Interviewer: The target is peptidylprolyl isomerase: MGVDLETISPGDGRTFPKKGQTCVVHYTGMLQNGRKFDSSRDRNKPFKFKIGRQEVIKGWEEGVAQMSLGQRAKLTCSPDVAYGATGHPGVIPPNATLIFDVELIRIE

The starting antibody Fv is: VH: QVQLVQSGAEVKKPGASVKVSCKASGYTKLKNSINWMRQAPGQGLEWMGWINLNDGETTYADKFQGRVTFTLDTSISTAYMELSRLRSDDTAVYYCARAELLLSWSVLGKWGQGTLVTVSS VL: DVVMTQSPLSLPVTLGQPASISCRSSQSLLDSYGITELHWYLQKPGQSPQLLIYLVSNRAWGVPDRFSGSGSGTDFTLKISRVEAEDVGVYYCMQNTEDSVTFGQGTKLEIK

Predicted starting complex, target first:
């Protein structure tokens, strides 16, 4: 249970987000069956969040913290680090494992 | 699975108050809120405000400020909306809906069944 | 507050024909995170509203692919490629910016 990180493209291997910094990412979120439920790439606009501030699900808090600047990775988030037994009505089913293709573009 | 079950229909006289309950189950640890809406007969949806389930913070739409109060009883997973000094134009179906944060945004994905409040003399 | 204006307010449609509903906001719906929180709900007769489209163009879980959303800035559109009997009801656009929620007036879709 938790988040599993698989590198798609390496980052610099040195620069990692610190609590309170703004991460600028592109992402595509999918259900385990491959169905896309959200993507910043479809909006052609990067998403920003402050890491360590509970602005995103726990799987992102843990997974993006392990990514270095410029890295693109697949995050597989089990329900306990995503939306659990409740899900997100109309968007995420109960007990869903979520797959994110995340690229860490910038740390601000 | 999240379910929202509201209290039953009520008939009230002008000047009275009504308190509608909304029992939620399947709470998660994510930040979320209960939103309240109403719909007068033959009319559209109108947002009344919301209450944060984590800290009890409330926001009321300007139209209802001073007449509506949202409260929460976490021991029974129930939110309440109380509307005072009722008028005939407060006759409506009142809905609760749960919003949960998905990344940095939220949506009203699950709605209660609605509670008809009739205000008549 | 942000004003959401829908057109048309009444939409009679022949079964199998397309339908299109417009929603216009009084100001840009882009939030501080770069997200446009514009959602569409369907209220079928006698039912509570249900989520149809979220974030402009994403179909909610279980929504048929004949429904699509588009738009940007202040102008948004919901399309139904082929109307079916189960699509009857009132369609609402909704914005959720930092401090408030506002619904459009609703578009009543009926089979003629």
């Amino acid at each position: 249970m938790g988040v599993d990180l698989e590198t798609i493209s390496p980052g610099d291997g040195r620069t990692f987000p610190k609590k309170g910094q703004t991460c600028v990412v592109h992402y595509t979120g999918m259900l385990q069956n491959g169905r896309k439920f959200d993507s910043s790439r479809d909006r052609n606009k990067p998403f920003k969040f402050k890491i360590g501030r509970q602005e995103v699900i726990k799987g992102w808090e843990e997974g993006v913290a392990q990514m270095s600047l410029g890295q693109r990775a697949k995050l597989t988030c089990s329900p306990d680090v995503a939306y659990g037994a409740t899900g997100h009505p109309g968007v995420i089913p109960p007990n869903a494992t979520l797959i994110f293709d995340v690229e860490l573009i910038r740390i601000e | 699975q999240v379910q929202l079950v509201q209290s039953g229909a009520e008939v009230k006289k002008p000047g009275a108050s009504v308190k509608v309950s909304c029992k939620a189950s399947g709470y998660t640890k994510l930040k979320n809120s209960i939103n309240w809406m109403r719909q007068a007969p033959g009319q559209g949806l109108e947002w009344m405000g919301w209450i944060n389930l984590n800290d009890g913070e409330t926001t009321y739409a300007d139209k209802f400020q001073g007449r509506v109060t949202f409260t929460l009883d976490t021991s029974i997973s129930t939110a309440y909306m109380e509307l005072s000094r009722l008028r005939s134009d407060d006759t409506a179906v009142y809905y609760c809906a749960r919003a949960e944060l998905l990344l940095s945004w939220s949506v009203l994905g699950k709605w209660g069944q609605g509670t008809l409040v009739t205000v008549s003399s | 507050d942000v004003v959401m204006t829908q057109s048309p307010l009444s939409l009679p449609v022949t079964l199998g024909q397309p339908a299109s509903i417009s929603c216009r906001s009084s100001q840009s719906l882009l939030d501080s995170y770069g997200i446009t929180e514009l959602h569409w709900y369907l209220q079928k007769p006698g039912q509570s509203p249900q989520l149809l489209i979220y974030l402009v163009s994403n179909r909610a879980w279980g929504v048929p692919d004949r429904f699509s959303g588009s738009g940007s800035g202040t102008d948004f559109t919901l399309k139904i490629s082929r109307v079916e009997a189960e699509d009857v009801g009132v369609y609402y656009c909704m914005q959720n910016t930092e401090d408030s929620v506002t619904f459009g007036q609703g578009t009543k879709l009926e089979i003629k």

Designer: Every structure and every change in binding discussed here is a prediction, not a measurement.

Interviewer: The first round is H:T28H/H:R98S, numbering sequentially along the heavy (H:) and light (L:) chains and leaving target residues unprefixed. What happens?

Designer: The pair is predicted to destabilize the complex. H:T28 in CDR-H1 rests against target loop residue T86, which H:R98 in CDR-H3 only grazes. Neither replacement can be placed reliably, so the cause is unclear. The starting sequence remains the working design.

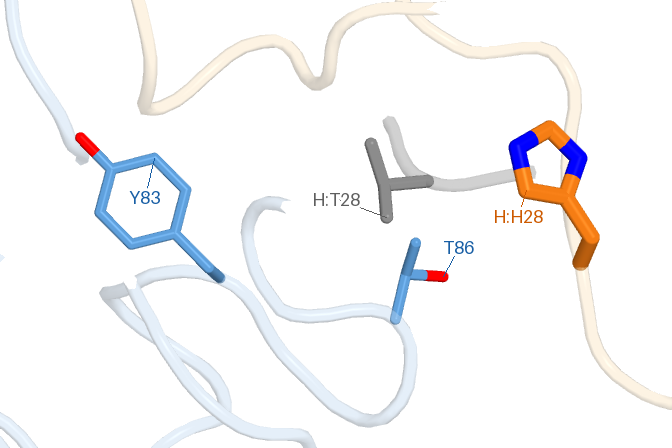
H:T28H overlaid on the earlier pose, with the old side chain gray, the new one orange, and target Y83 and T86 blue. Dashes in these pictures mark polar contacts in a single prediction; the text counts only contacts that most of the models share.

Interviewer: What about L:Y54W/L:A60Y?

Designer: It is predicted to destabilize the complex too. Framework residue L:Y54 hydrogen-bonds to the F37 backbone and lies against F37 and V91, while L:A60 in CDR-L2 meets G90. Larger rings might crowd these spots, but their positions are uncertain.

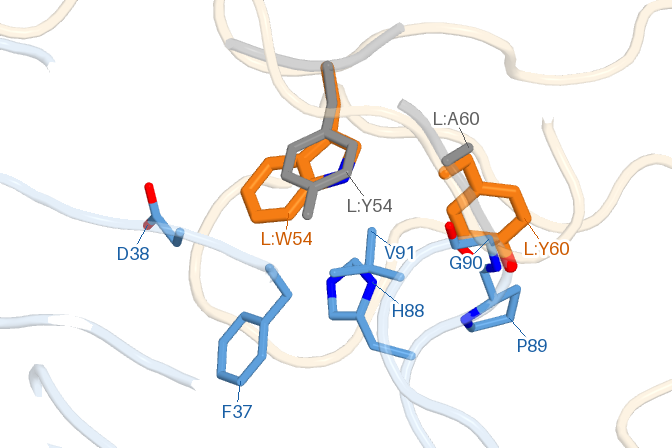
L:Y54W/L:A60Y overlaid on the earlier pose, near target F37, G90 and V91.

Interviewer: And H:R98T/H:L101N, in CDR-H3?

Designer: Again, a less stable complex is predicted. H:R98 only brushes T86, and H:L101 skims E55, Y83 and H88. Such faint contacts, with no dependable geometry for the replacements, don't explain the loss.

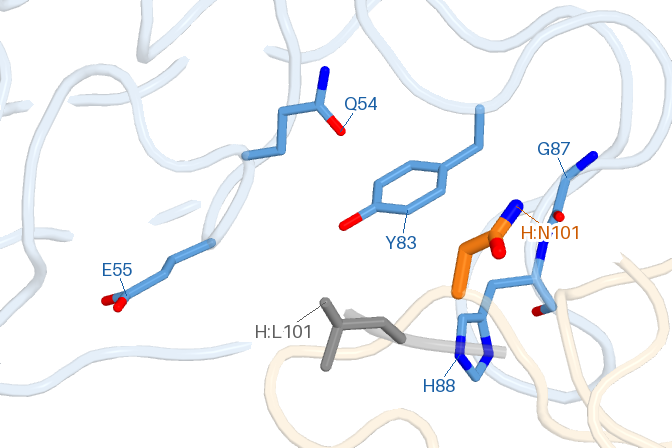
H:L101N overlaid on the earlier pose, near target E55, Y83 and H88.

Interviewer: How does H:E100M/H:S104A/L:I35V fare?

Designer: It is predicted to stabilize the complex and becomes the working design. H:M100 keeps glutamate's packing and backbone hydrogen bond with H88 and also reaches T86. H:A104 sits against F47 as the serine did. In CDR-L1, L:I35 hardly reached R43, whereas L:V35 meets F47. Elsewhere, H:Y27 gains a backbone hydrogen bond to T86, and H:V107 leaves H88. Less polar side chains may suit the H88 and F47 rings, but no single mutation can take the credit.

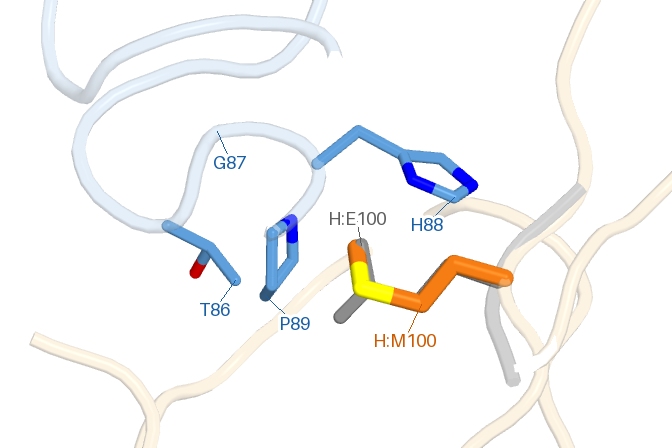
H:E100M beside target T86, G87, H88 and P89.

Interviewer: What does L:Y54N/L:R59G do?

Designer: It is predicted to destabilize the complex. L:R59 in CDR-L2 has only a glancing contact with R35, while L:Y54 supplies a ring against F37 and V91. Losing that ring could matter, as could glycine's flexibility, though the new arrangement is unresolved.

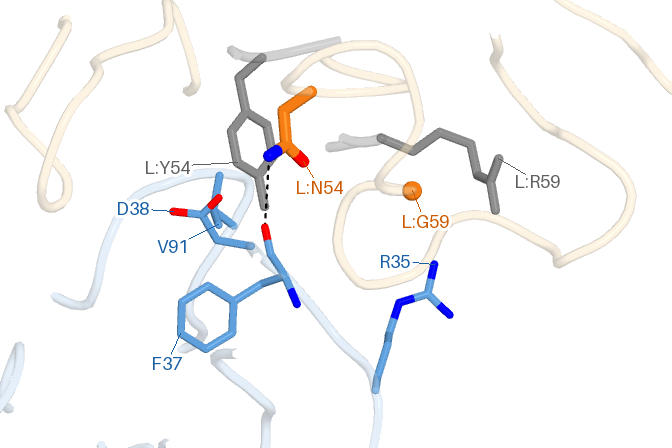
L:Y54N/L:R59G with target R35, F37 and V91.

Interviewer: And the round with H:W105L/H:K110L?

Designer: The prediction is destabilization. In CDR-H3, H:W105 hydrogen-bonds to D38 on a target strand, which leucine scarcely reaches. H:L110 retains lysine's contact with P89. L:L51 gains contact with G90, but the H:Y27 bond to T86 and L:L30's contact with K45 disappear. Leucine may be a poor substitute for a broad ring beside D38.

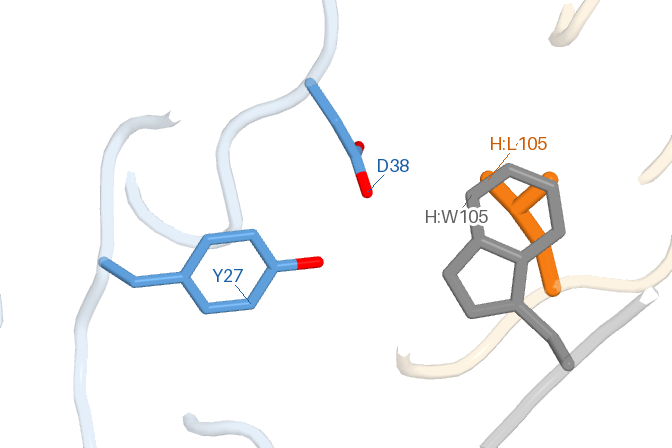
H:W105L with target Y27 and D38.

Interviewer: What comes of H:G26S/L:Y54E?

Designer: It is predicted to destabilize the complex greatly. H:G26 in CDR-H1 lies at the edge of T86, and neither new residue has a trustworthy placement. Glutamate would put a charge by nonpolar F37 and V91, plausibly a cost, although replacing glycine could also strain its loop.

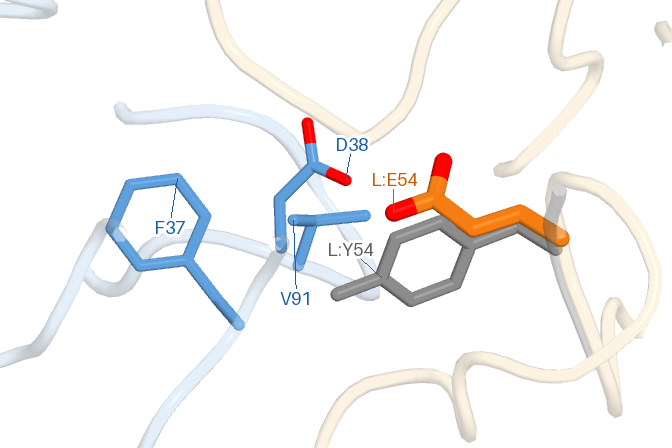
L:Y54E overlaid on the earlier pose, near target F37, D38 and V91.

Interviewer: How about L:Y33M/L:V35W, in CDR-L1?

Designer: Together they are predicted to destabilize the complex. L:Y33 lies against F47 and E55, hydrogen-bonds to E55, and pairs backbone to backbone with K48. L:V35 also touches F47. Tryptophan might be too bulky there, but the model doesn't settle where either replacement goes.

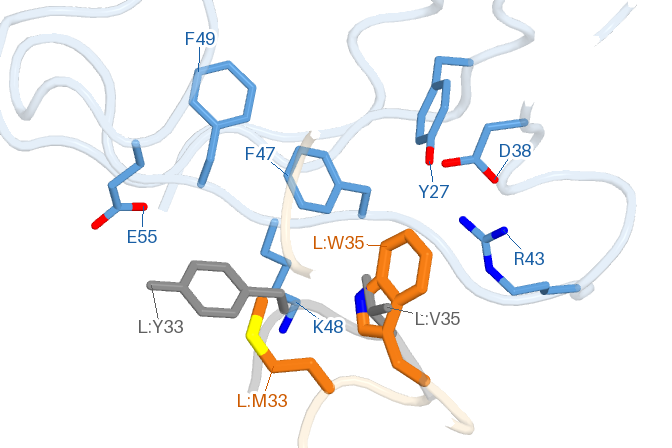
L:Y33M/L:V35W with target R43, F47, K48 and E55.

Interviewer: What about H:W105L/L:A60Q?

Designer: A large destabilization is predicted. The pair removes the ring that bonds to D38 and lengthens the small side chain facing G90. There may be little room against that glycine, though the new contacts are too uncertain to divide the blame.

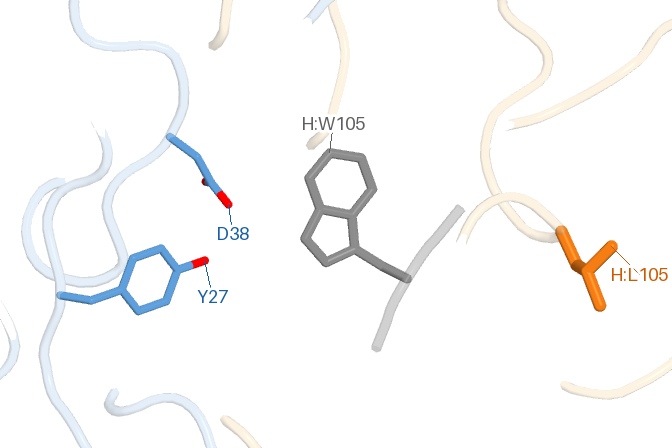
H:W105L overlaid on the earlier pose, near target Y27 and D38.

Interviewer: And H:M100D/H:L103V?

Designer: This is predicted to destabilize the complex. H:L103 in CDR-H3 occupies a hydrophobic pocket lined by Y27, F47, V56 and W60, while H:M100 covers T86 and H88. Neither substitute is located with confidence. Valine may underfill the pocket, and short, charged aspartate may not reproduce methionine's packing.

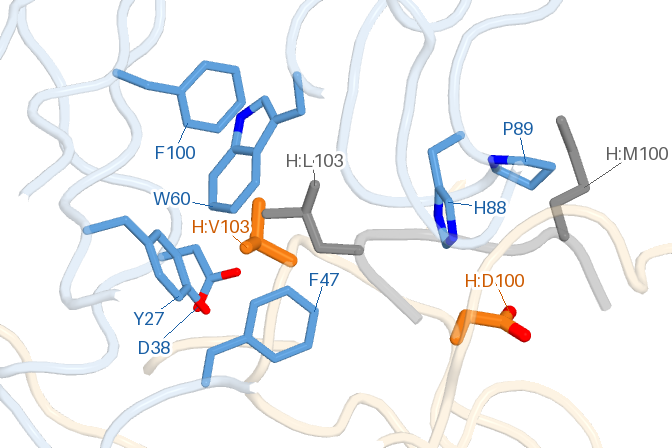
H:M100D/H:L103V with target Y27, F47, W60 and H88.

Interviewer: What happens with L:Y33F/L:Y54V?

Designer: The complex is predicted to be destabilized. Both tyrosine hydroxyls go, along with the ring against F37 and V91, and the resulting geometry is unclear. Every replacement of L:Y54 so far accompanies a loss, suggesting that tyrosine suits the site, though it never changes alone.

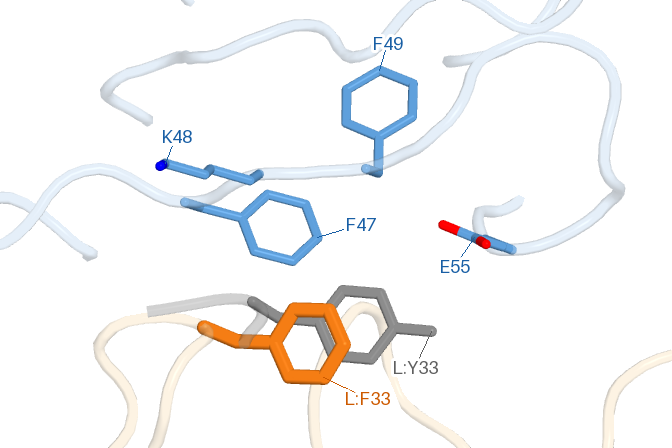
L:Y33F with target F47, K48 and E55.

Interviewer: How does H:Y27S/H:A104V do?

Designer: Predicted stability is about unchanged, so the working design stays. H:S27 in CDR-H1 loses the backbone bond to T86, while H:V104 keeps alanine's contact with F47. Packing is gained at D38 and G90, but CDR-L1 gives up contacts with K45 and F47. The changes may offset each other.

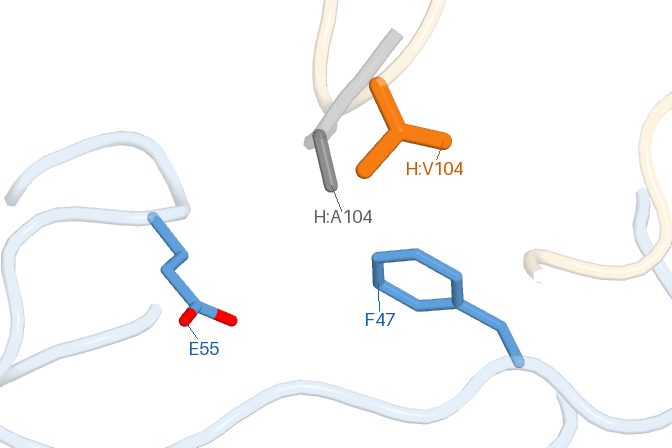
H:A104V with target F47 and E55.

Interviewer: And H:L101Q/L:Y33R?

Designer: That pair is predicted to stabilize the complex greatly, and it is carried forward. H:L101 rested against E55, whereas glutamine only brushes Y83 and H88. L:R33 gives up tyrosine's contacts with F47, K48 and E55 and just grazes K45. Around them, H:L30 gains packing with V56 and H:W105 with D38, and L:S32 forms a backbone hydrogen bond to K45. H:L102 loses Y83, and L:L30 loses K45. The mutated residues' own contacts don't explain the gain; the neighboring loops may settle more favorably.

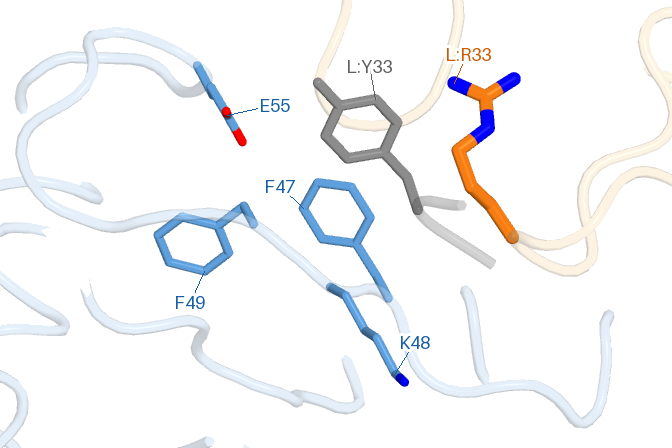
L:Y33R with target F47, K48 and E55.

Interviewer: What about H:T28S/H:W105F?

Designer: It leaves predicted stability much the same and isn't kept. Neither H:T28 nor its replacement holds a lasting target contact. H:F105 still lies against D38, without tryptophan's hydrogen bond or V91 contact, and H:Y27 loses its bond to T86. The hydrogen bond to D38 therefore looks dispensable.

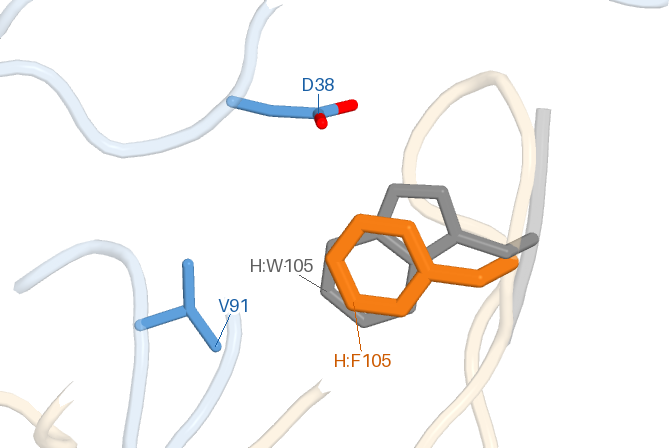
H:W105F with target D38 and V91.

Interviewer: And H:W105F/H:K110D?

Designer: This is predicted to stabilize the complex and becomes the working design. Phenylalanine again keeps only the D38 packing, and H:D110 meets P89 as lysine did. H:Y27 and H:M100 both lose contact with T86. Comparison with the previous round points toward H:K110D, although that variant also carried H:T28S. The contacts don't show why reversing the charge would help.

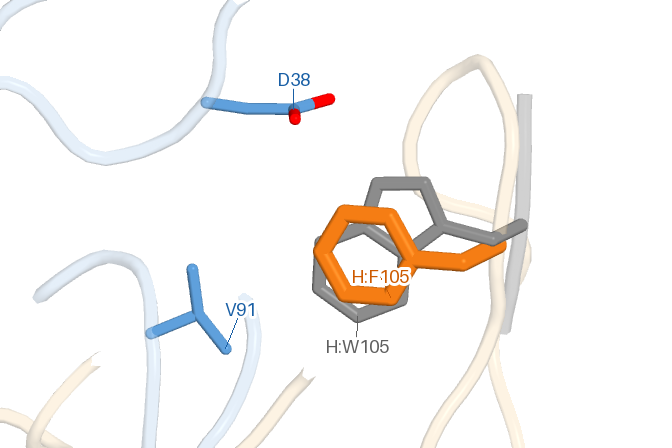
H:W105F beside target D38 and V91.

Interviewer: What does H:L103Y/H:F105K do?

Designer: It is predicted to destabilize the complex severely. H:Y103 hydrogen-bonds to Y27, D38 and, through its backbone, Y83. It lies against Y27, F37 and D38 but abandons leucine's contacts with F47, V56 and W60. H:K105 loses the D38 packing and finds no lasting partner, despite its opposite charge. L:N58 gains a bond to D38, L:S32 loses its bond to K45, and L:V35 shifts from R43 to F47. The added hydrogen bonds apparently cannot repay the lost packing.

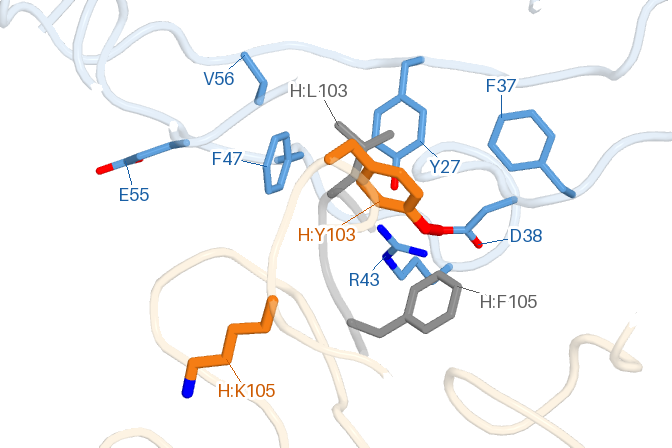
H:L103Y/H:F105K with target Y27, F37, D38, F47 and V56.

Interviewer: Which design is best overall?

Designer: The one carrying H:E100M/H:L101Q/H:S104A/H:W105F/H:K110D and L:Y33R/L:I35V. It is predicted to form a far more stable complex than the start, with a confidently modelled interface.

Its sequence is: VH: QVQLVQSGAEVKKPGASVKVSCKASGYTKLKNSINWMRQAPGQGLEWMGWINLNDGETTYADKFQGRVTFTLDTSISTAYMELSRLRSDDTAVYYCARAMQLLAFSVLGDWGQGTLVTVSS VL: DVVMTQSPLSLPVTLGQPASISCRSSQSLLDSRGVTELHWYLQKPGQSPQLLIYLVSNRAWGVPDRFSGSGSGTDFTLKISRVEAEDVGVYYCMQNTEDSVTFGQGTKLEIK

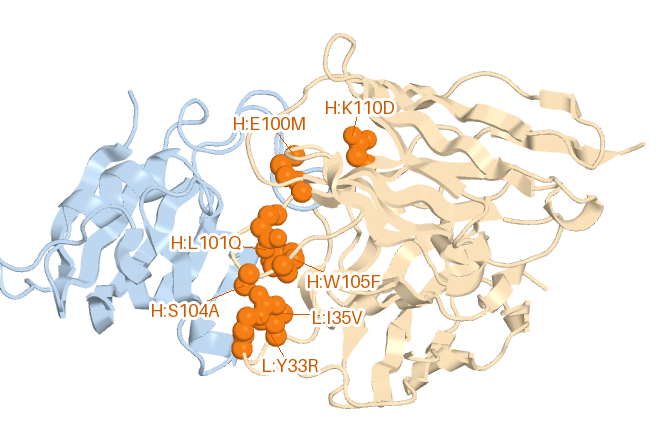
The whole final complex, with the target pale blue, the binder pale orange, and side chains that differ from the start as orange spheres.

Interviewer: So what does this target want from a binder?

Designer: The predictions favor a largely nonpolar CDR-H3. H:L103 fills the pocket of Y27, F47, V56 and W60, H:L102 covers F37, H88, V91 and I92, and H:M100 lies along Y83 and H88. A small residue such as H:A104 suits F47, and an aromatic one such as H:F105 suits the surface at D38. CDR-H1 adds hydrophobic H:L30 against V56, I57 and Y83.

On the light chain, they favor keeping L:Y54 by the F37 backbone and V91, small L:A60 against G90, and L:W61 at G90 and P93. Backbone hydrogen bonds to T86, K45 and R35 support this packing. Polar H:Q101, L:R33 and H:D110 belong to favored combinations, though their contacts don't say why.

With the caution that the mutations all come in groups, the predictions argue against replacing L:Y54, enlarging L:A60, putting leucine or lysine in place of the ring beside D38, or trading the pocket leucine for a shorter or a bulkier, more polar side chain.